# Designing a nanobody against a DUF4440 domain protein

A tryptophan on a helix, among the hydrophobic side chains of neighbouring strands and loops, was the landmark of this site. The target was a DUF4440 domain-containing protein from Micrococcales, possibly a single domain of it, and the binder was a 118-residue nanobody. All structures and binding outcomes here were computed, and none was measured.

Target sequence: MAGDVAELDSILADEFTLTHMTGYVQSKAEWLDAIDTGQMQYHRMETMEATINTEGTTPGLTARTLTDATIWGSRATWRLTLRSWFEPHEDEWVITRTVASTW

Starting nanobody: QVQLVESGGGLVQPGGSLRLSCAASGFTFSIDSMNWYRQVPGQGLEWVTSISYDGSTNYADSVKGRFTVSRDNPKSTVSLQMNSLKPEDTGVYYCMALVVGPIPYFHWGQGTQVTVSS

Structure prediction before any mutation:
Amino acid sequence: MAGDVAELDSILADEFTLTHMTGYVQSKAEWLDAIDTGQMQYHRMETMEATINTEGTTPGLTARTLTDATIWGSRATWRLTLRSWFEPHEDEWVITRTVASTW
Amino acid sequence: QVQLVESGGGLVQPGGSLRLSCAASGFTFSIDSMNWYRQVPGQGLEWVTSISYDGSTNYADSVKGRFTVSRDNPKSTVSLQMNSLKPEDTGVYYCMALVVGPIPYFHWGQGTQVTVSS
Repeated sequence: MAGDVAELDSILADEFTLTHMTGYVQSKAEWLDAIDTGQMQYHRMETMEATINTEGTTPGLTARTLTDATIWGSRATWRLTLRSWFEPHEDEWVITRTVASTW
Repeated sequence: QVQLVESGGGLVQPGGSLRLSCAASGFTFSIDSMNWYRQVPGQGLEWVTSISYDGSTNYADSVKGRFTVSRDNPKSTVSLQMNSLKPEDTGVYYCMALVVGPIPYFHWGQGTQVTVSS
């Protein structure tokens, strides 16, 4: 499995949550631990389309992706629509929430 | 340790040219596209141009034919050649990397000032 928990840690707010396609809401600590221990292994990620909204009260990013990942032992190419919300932190943007659905 | 550093801004007369550079370093995940945005005084961010990982380019109508985005030394540096500059091109130019990780995200540079003044 290839993952870089340090880079992910730097772009995520402390209160970050990841909502999986199943509806399960995973905390930042839980998600990064799953990556670090190999329970979630991300092999290849491709963005098919992405939309960035830089206006309004909650900046966001919506992307359709193909994610080759092993999730609790099941490897597949997952077709995920990932919708993320951002907030400013110092001079950077950090993600506060990502919600996954299928496409 | 992820960094995007813009350079090449400055003061130029109308009709002149500038070449901006954006150097990317410290990325662990693949960059899907490199993008230029500008902040015009008194207005919001305006998308200027994009270059995708495969070399495909797109331009805003306001700069088409005058600006050319390219990759220098294929992986780490993107350049923006700006010709026939107009006062309305004045602004802070930001490089932005759209990154493909387990979730997609973006990084912004700190910007470089371009001033077109007669």

Numbering is sequential along each chain, without an antibody scheme, and every change refers to the nanobody. Initially, CDR3 made most of the contacts, with Pro102 and Ile103 against that landmark, target Trp31. In CDR1, Thr28 and Phe29 lay against target Asp4 and Glu7.

## Round 1: p.Leu98Asp + p.Tyr105Phe + p.Phe106Tyr

These three CDR3 changes scored below the starting design, and no reliable pose emerged. Binder Leu98 had touched target Leu61, Tyr105 had hydrogen-bonded to target Glu7, and Phe106 had rested on target Ile52, Phe86 and Trp93. Adding polar groups at hydrophobic contacts while removing a hydrogen-bonding hydroxyl could explain the decline, but the effects were not separated.

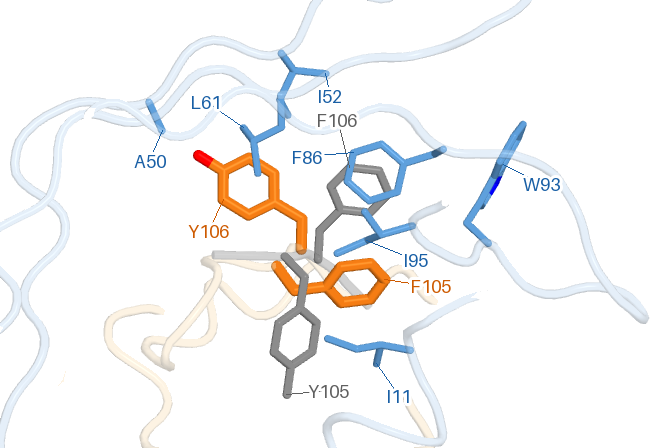
The changes p.Tyr105Phe + p.Phe106Tyr near target Ile52, Phe86 and Trp93, with old side chains gray, new ones orange and target residues blue. Only one of the repeated predictions is pictured each time, with dashes for its possible hydrogen bonds; the description keeps to bonds found in a majority of the models.

## Round 2: p.Asp54Ser

Serine at this CDR2 position was predicted to be beneficial and was carried forward. Neither residue contacted the target consistently, so the contacts did not explain the gain. Removing a negative charge may have suited this acidic target.

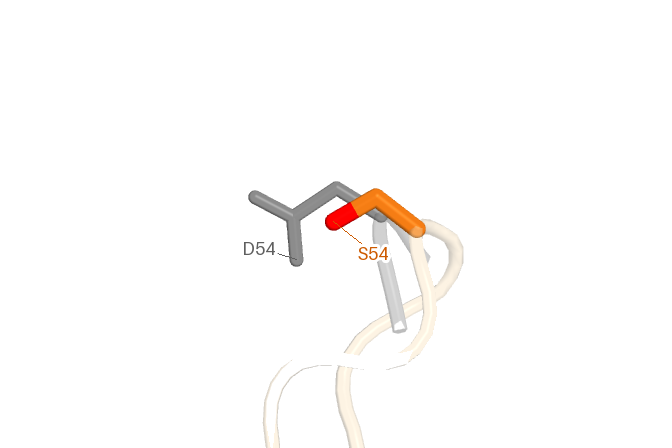
The change p.Asp54Ser, with no target residue close enough to draw.

## Round 3: p.Asp32Glu + p.Val100Gln + p.Gly101Leu

This combination scored below the best design so far. The longer Glu32 in CDR1 reached target Glu46 and hydrogen-bonded to the backbone of target Thr47. In CDR3, Gln100 bonded to the backbone of target Met45, and Leu101 met target Glu7. However, binder Thr28 lost its backbone bond to Glu7, and binder Phe29 left target Leu8. Those losses, or the closeness of two carboxylates, may have outweighed the gains.

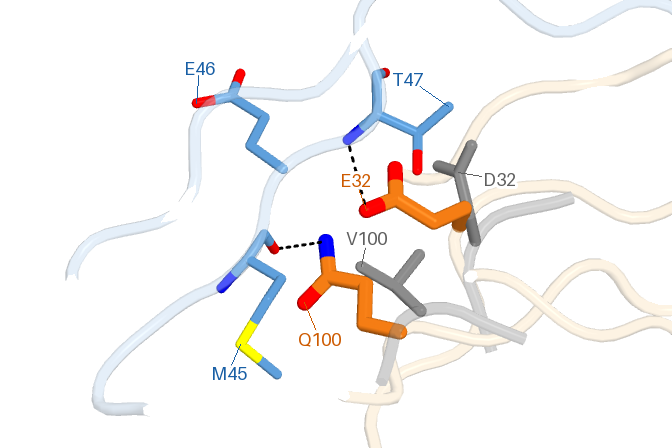
The changes p.Asp32Glu + p.Val100Gln beside target Met45, Glu46 and Thr47.

## Round 4: p.Ser56Asn

The prediction for asparagine here was neutral, and it was not kept. Both small polar residues at this CDR2 position lacked a lasting contact with the target.

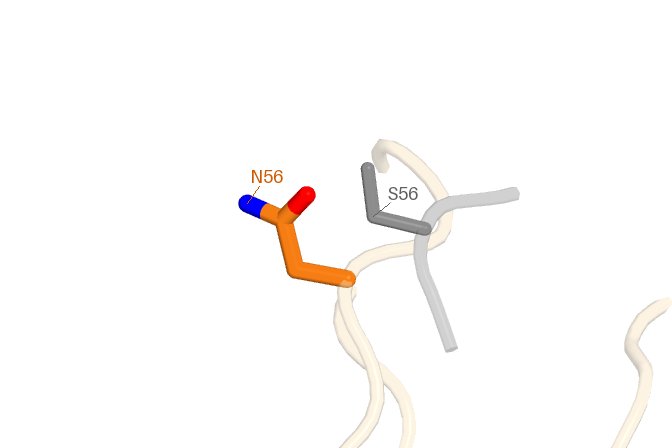
The change p.Ser56Asn, with no target residue within drawing distance.

## Round 5: p.Gly101Leu + p.Ile103Leu

The two leucines scored about level with the best design so far and were set aside. Binder Gly101 had only grazed target Met45, whereas Leu101 packed against target Ile11. Binder Leu103 retained target Phe16, Trp31, Ile95 and Thr98 but lost Leu82. Hydrogen bonds were gained and lost elsewhere, suggesting an even trade.

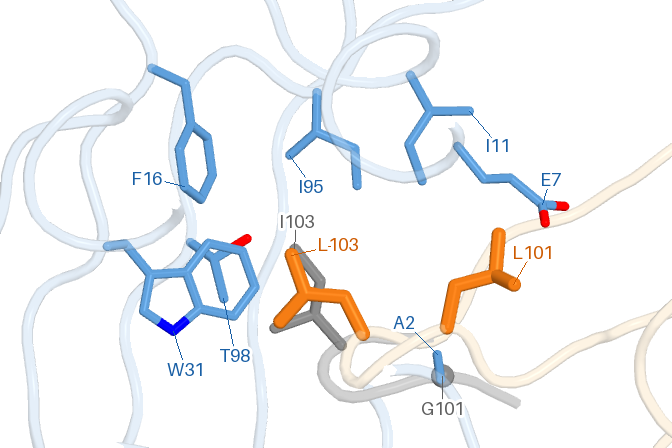
The changes p.Gly101Leu + p.Ile103Leu near target Ile11, Phe16, Trp31 and Ile95.

## Round 6: p.Tyr105Leu + p.Phe106Leu

Replacing both CDR3 aromatics was predicted to be deleterious. Binder Leu105 touched target Leu8 and Ile11 but gave up the tyrosine's contact with target Phe86 and its bond to Glu7. Binder Leu106 gained target Ile52 but lost Trp93. Leucine preserved hydrophobicity, yet probably covered this aromatic patch less well than broad rings did.

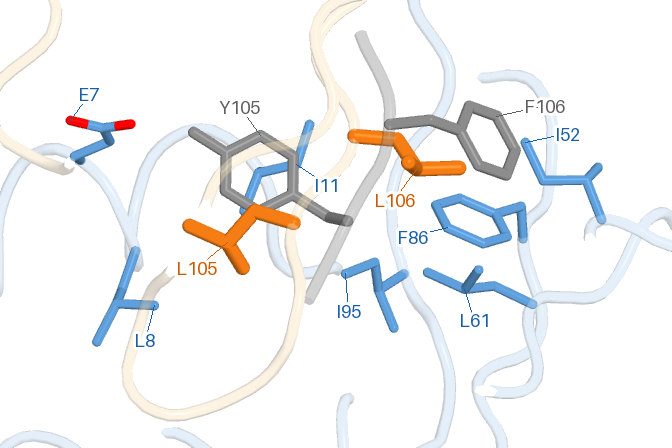
The changes p.Tyr105Leu + p.Phe106Leu near target Glu7, Ile11, Leu61 and Phe86.

## Round 7: p.Val100Gln

Alone, this change was predicted to be neutral, and valine stayed. Binder Val100 had packed against target Met45, while the flexible, polar glutamine merely brushed target Met45, Glu46 and Thr47. Binder Pro102 picked up Met45, perhaps compensating.

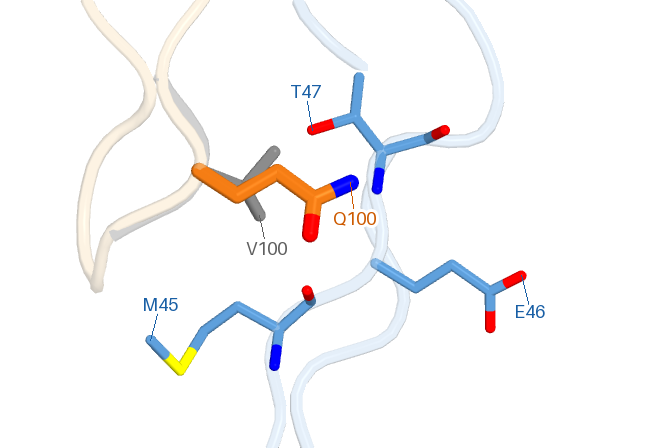
The change p.Val100Gln beside target Met45, Glu46 and Thr47.

## Round 8: p.Ser56Asn + p.Val100Gln + p.Gly101Leu

Together these scored above the best design so far, and all three were kept. Binder Asn56 lightly touched target Met48, Gln100 skimmed target Met1, Ala2 and Met45, and Leu101 packed against target Leu8. The pose shifted: binder Thr28 lost its bonds to target Glu7, while binder Asp32 bonded to both the backbone and side chain of target Thr47.

The first two changes had each been neutral alone, and the last two had been part of a deleterious set in round 3. The benefit therefore seemed to depend on the combination and its new pose.

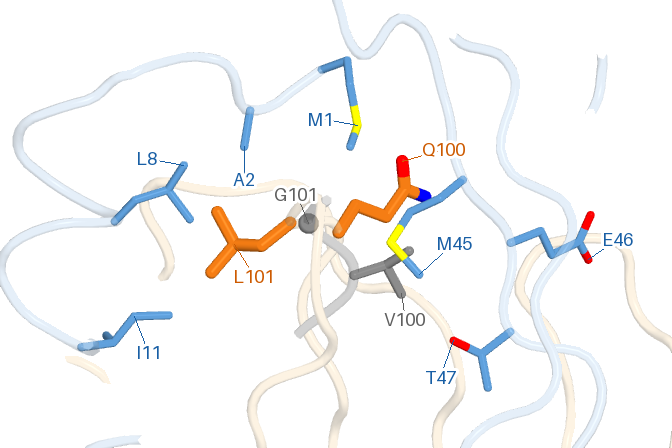
The changes p.Val100Gln + p.Gly101Leu near target Met1, Ala2, Leu8 and Met45.

## Round 9: p.Ile103Leu

By itself, leucine at 103 scored below the best design so far. Both isomers contacted target Phe16, Trp31, Ile95 and Thr98. Elsewhere, binder Leu101 gained target Ile11 and framework Tyr37 lost target Ile52. The local contacts offered no explanation, although different branching may have nudged the loop.

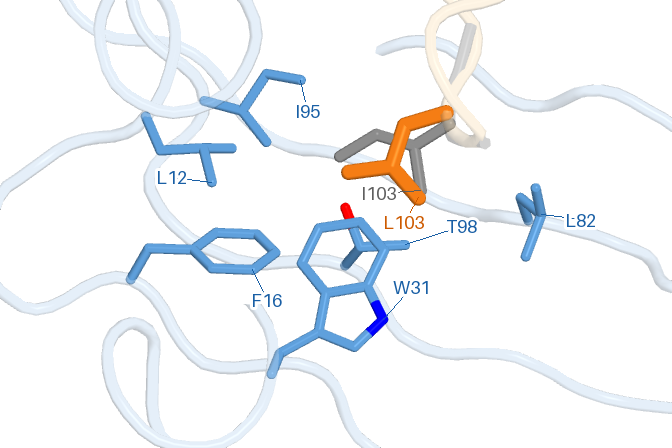
The change p.Ile103Leu among target Phe16, Trp31, Ile95 and Thr98.

## Round 10: p.Tyr105Lys

Lysine was predicted to be deleterious. By now binder Tyr105 lay against target Ile11, Phe86, Trp93 and Ile95 and hydrogen-bonded to the Trp93 backbone. Lysine retained only Ile11, and binder Pro104 lost target Ala63. This isolated change suggested that a thin, charged side chain could not replace the ring, even on an acidic target.

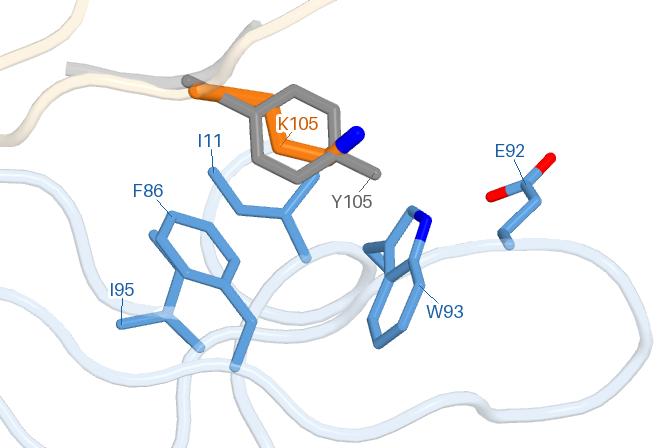
The change p.Tyr105Lys near target Ile11, Phe86, Trp93 and Ile95.

## Round 11: p.Ser52Tyr + p.Asn56Trp + p.Met96Lys

This set scored far below the best design so far, with no dependable pose. In CDR2, Ser52 had hydrogen-bonded to target Glu46 and Asn56 had grazed target Met48. In CDR3, Met96 had packed against target Ile52. Two large rings may have crowded the target strand, and a charge may have suited the isoleucine poorly.

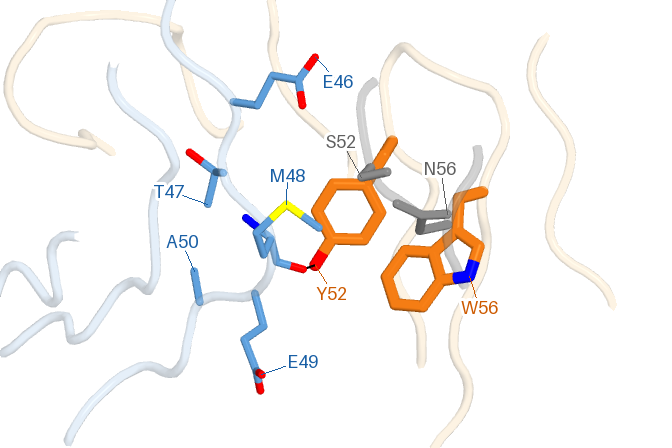
The changes p.Ser52Tyr + p.Asn56Trp along target residues Glu46 to Ala50.

## Round 12: p.Tyr53Asn + p.Pro102His + p.Ile103Tyr

A strongly deleterious effect was predicted, and the nanobody could not be placed with confidence. Binder Tyr53 had made only slight contact with target Glu46. Binder Pro102 had nestled against target Met1, Leu8, Trp31 and Tyr42, next to Ile103. Larger, more polar rings probably fitted poorly around Trp31, though no single change could be blamed.

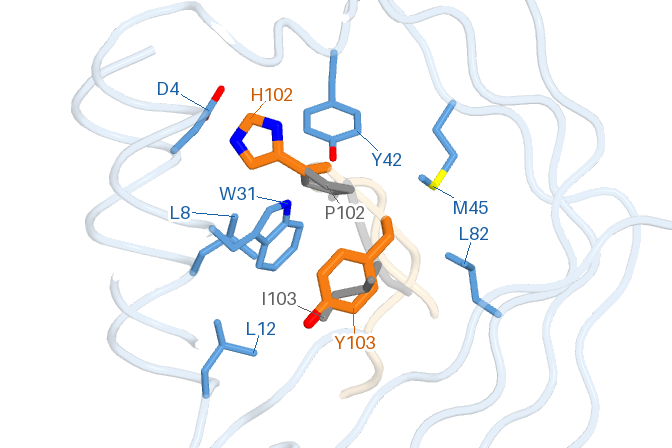
The changes p.Pro102His + p.Ile103Tyr near target Leu8, Trp31 and Tyr42.

## Round 13: p.Val99Pro + p.Ile103Leu

This pair scored above the best design so far and was adopted. Neither valine nor proline at binder position 99 held a contact with the target. Binder Leu103 kept the same four partners as isoleucine, and binder Phe106 gained target Leu61. Since p.Ile103Leu alone had been deleterious in the same background, proline made the difference, possibly by restraining CDR3 in a shape that suited leucine. Proline was never tested alone.

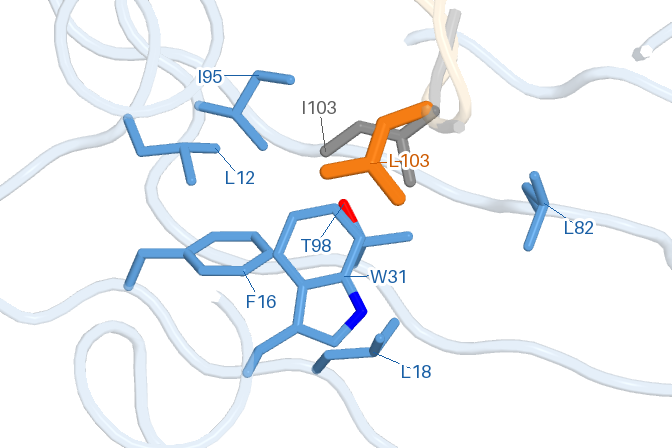
The change p.Ile103Leu surrounded by target Phe16, Trp31, Ile95 and Thr98.

## Round 14: p.Phe29Ser + p.Pro104Phe + p.Tyr105Thr

These changes fell far below the best design so far in score, leaving the pose uncertain. Binder Phe29 had touched target Ala2, Pro104 had fitted against target Leu61, Ala63 and Leu82, and Tyr105 had covered the patch around target Trp93. Losing that tyrosine again, while putting a bulky ring in place of a compact proline, plausibly disrupted CDR3.

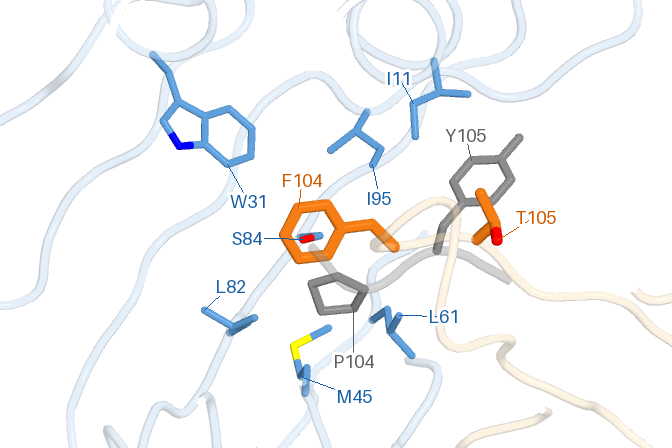
The changes p.Pro104Phe + p.Tyr105Thr near target Ile11, Leu61, Leu82 and Ile95.

## Round 15: p.Pro99Ile + p.Gln100Ser + p.Leu103Ile

The predicted effect was strongly deleterious. Binder position 99 still made no steady contact, and position 103 kept its partners. Binder Ser100 exchanged glutamine's bond to the target Met45 backbone for one to target Thr47, and lost target Met1. Farther away, binder Ser52 lost its bond to target Glu46 and Tyr37 left target Ile52. Removing the proline may have loosened the loop, but the other changes confounded that reading.

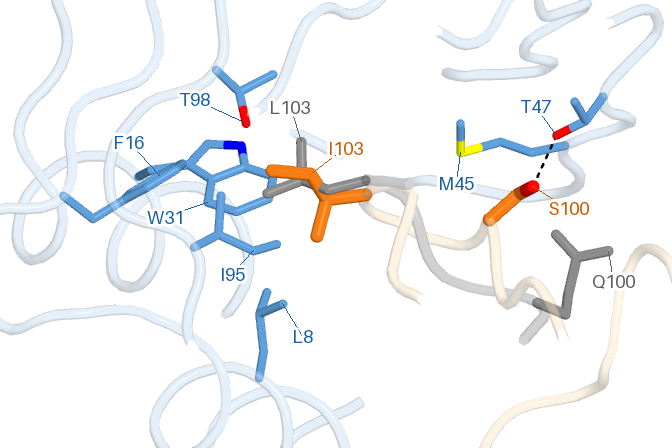
The changes p.Gln100Ser + p.Leu103Ile near target Trp31, Met45, Thr47 and Ile95.

## Round 16: p.Ser54Gly + p.Leu103Ile + p.Pro104Val

This trio scored below the best design so far. Binder Ser54 had by now come to bond with target Glu46 through both backbone and side chain, and glycine kept only the backbone bond. Binder Ile103 and Val104 retained their predecessors' partners. The missing hydroxyl, or greater flexibility without Pro104, may have been responsible.

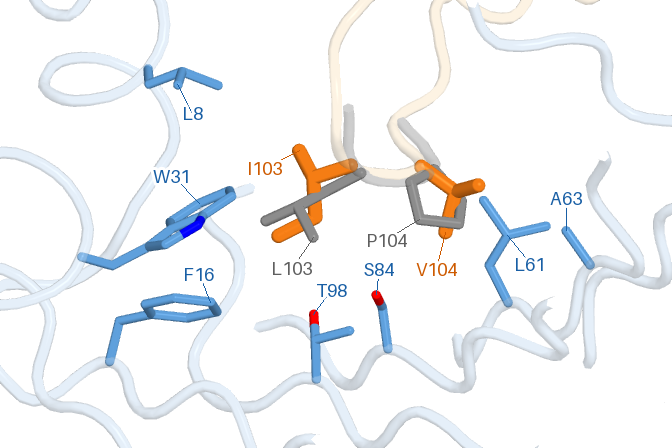
The changes p.Leu103Ile + p.Pro104Val near target Phe16, Trp31, Leu61 and Ala63.

## The final design

The round 13 design was best overall. It carried p.Asp54Ser + p.Ser56Asn + p.Val99Pro + p.Val100Gln + p.Gly101Leu + p.Ile103Leu and scored far above the start, with a confidently predicted interface.

Final nanobody: QVQLVESGGGLVQPGGSLRLSCAASGFTFSIDSMNWYRQVPGQGLEWVTSISYSGNTNYADSVKGRFTVSRDNPKSTVSLQMNSLKPEDTGVYYCMALPQLPLPYFHWGQGTQVTVSS

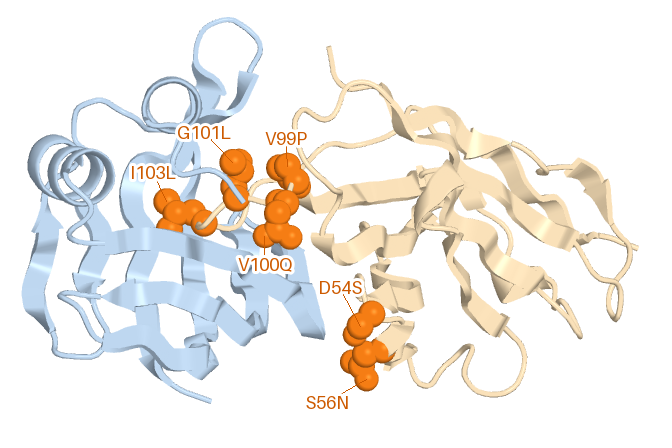
The final complex, with the target pale blue, the binder pale orange and side chains differing from the start as orange spheres.

## What this target wants from a binder

The predictions favored a hydrophobic CDR3 with compact side chains around target Trp31: binder Pro102, Leu103 supported by Pro99, and Pro104 against target Leu61, Ala63 and Leu82. They favored aromatic rings at binder positions 105 and 106, covering target Phe86 and Trp93, with the clearest evidence for Tyr105.

Along target residues Met45 to Met48, the preferred design used polar partners: binder Asp32 for Thr47, Ser52 and Ser54 for Glu46, and Gln100 for the Met45 backbone. Binder Asn56, Gln100 and Leu101 were favored as a group.

The predictions argued against lysine at binder position 105 and, less directly because changes were combined, against charges at 96 and 98 or bulky rings at 52, 56 and 102 to 104.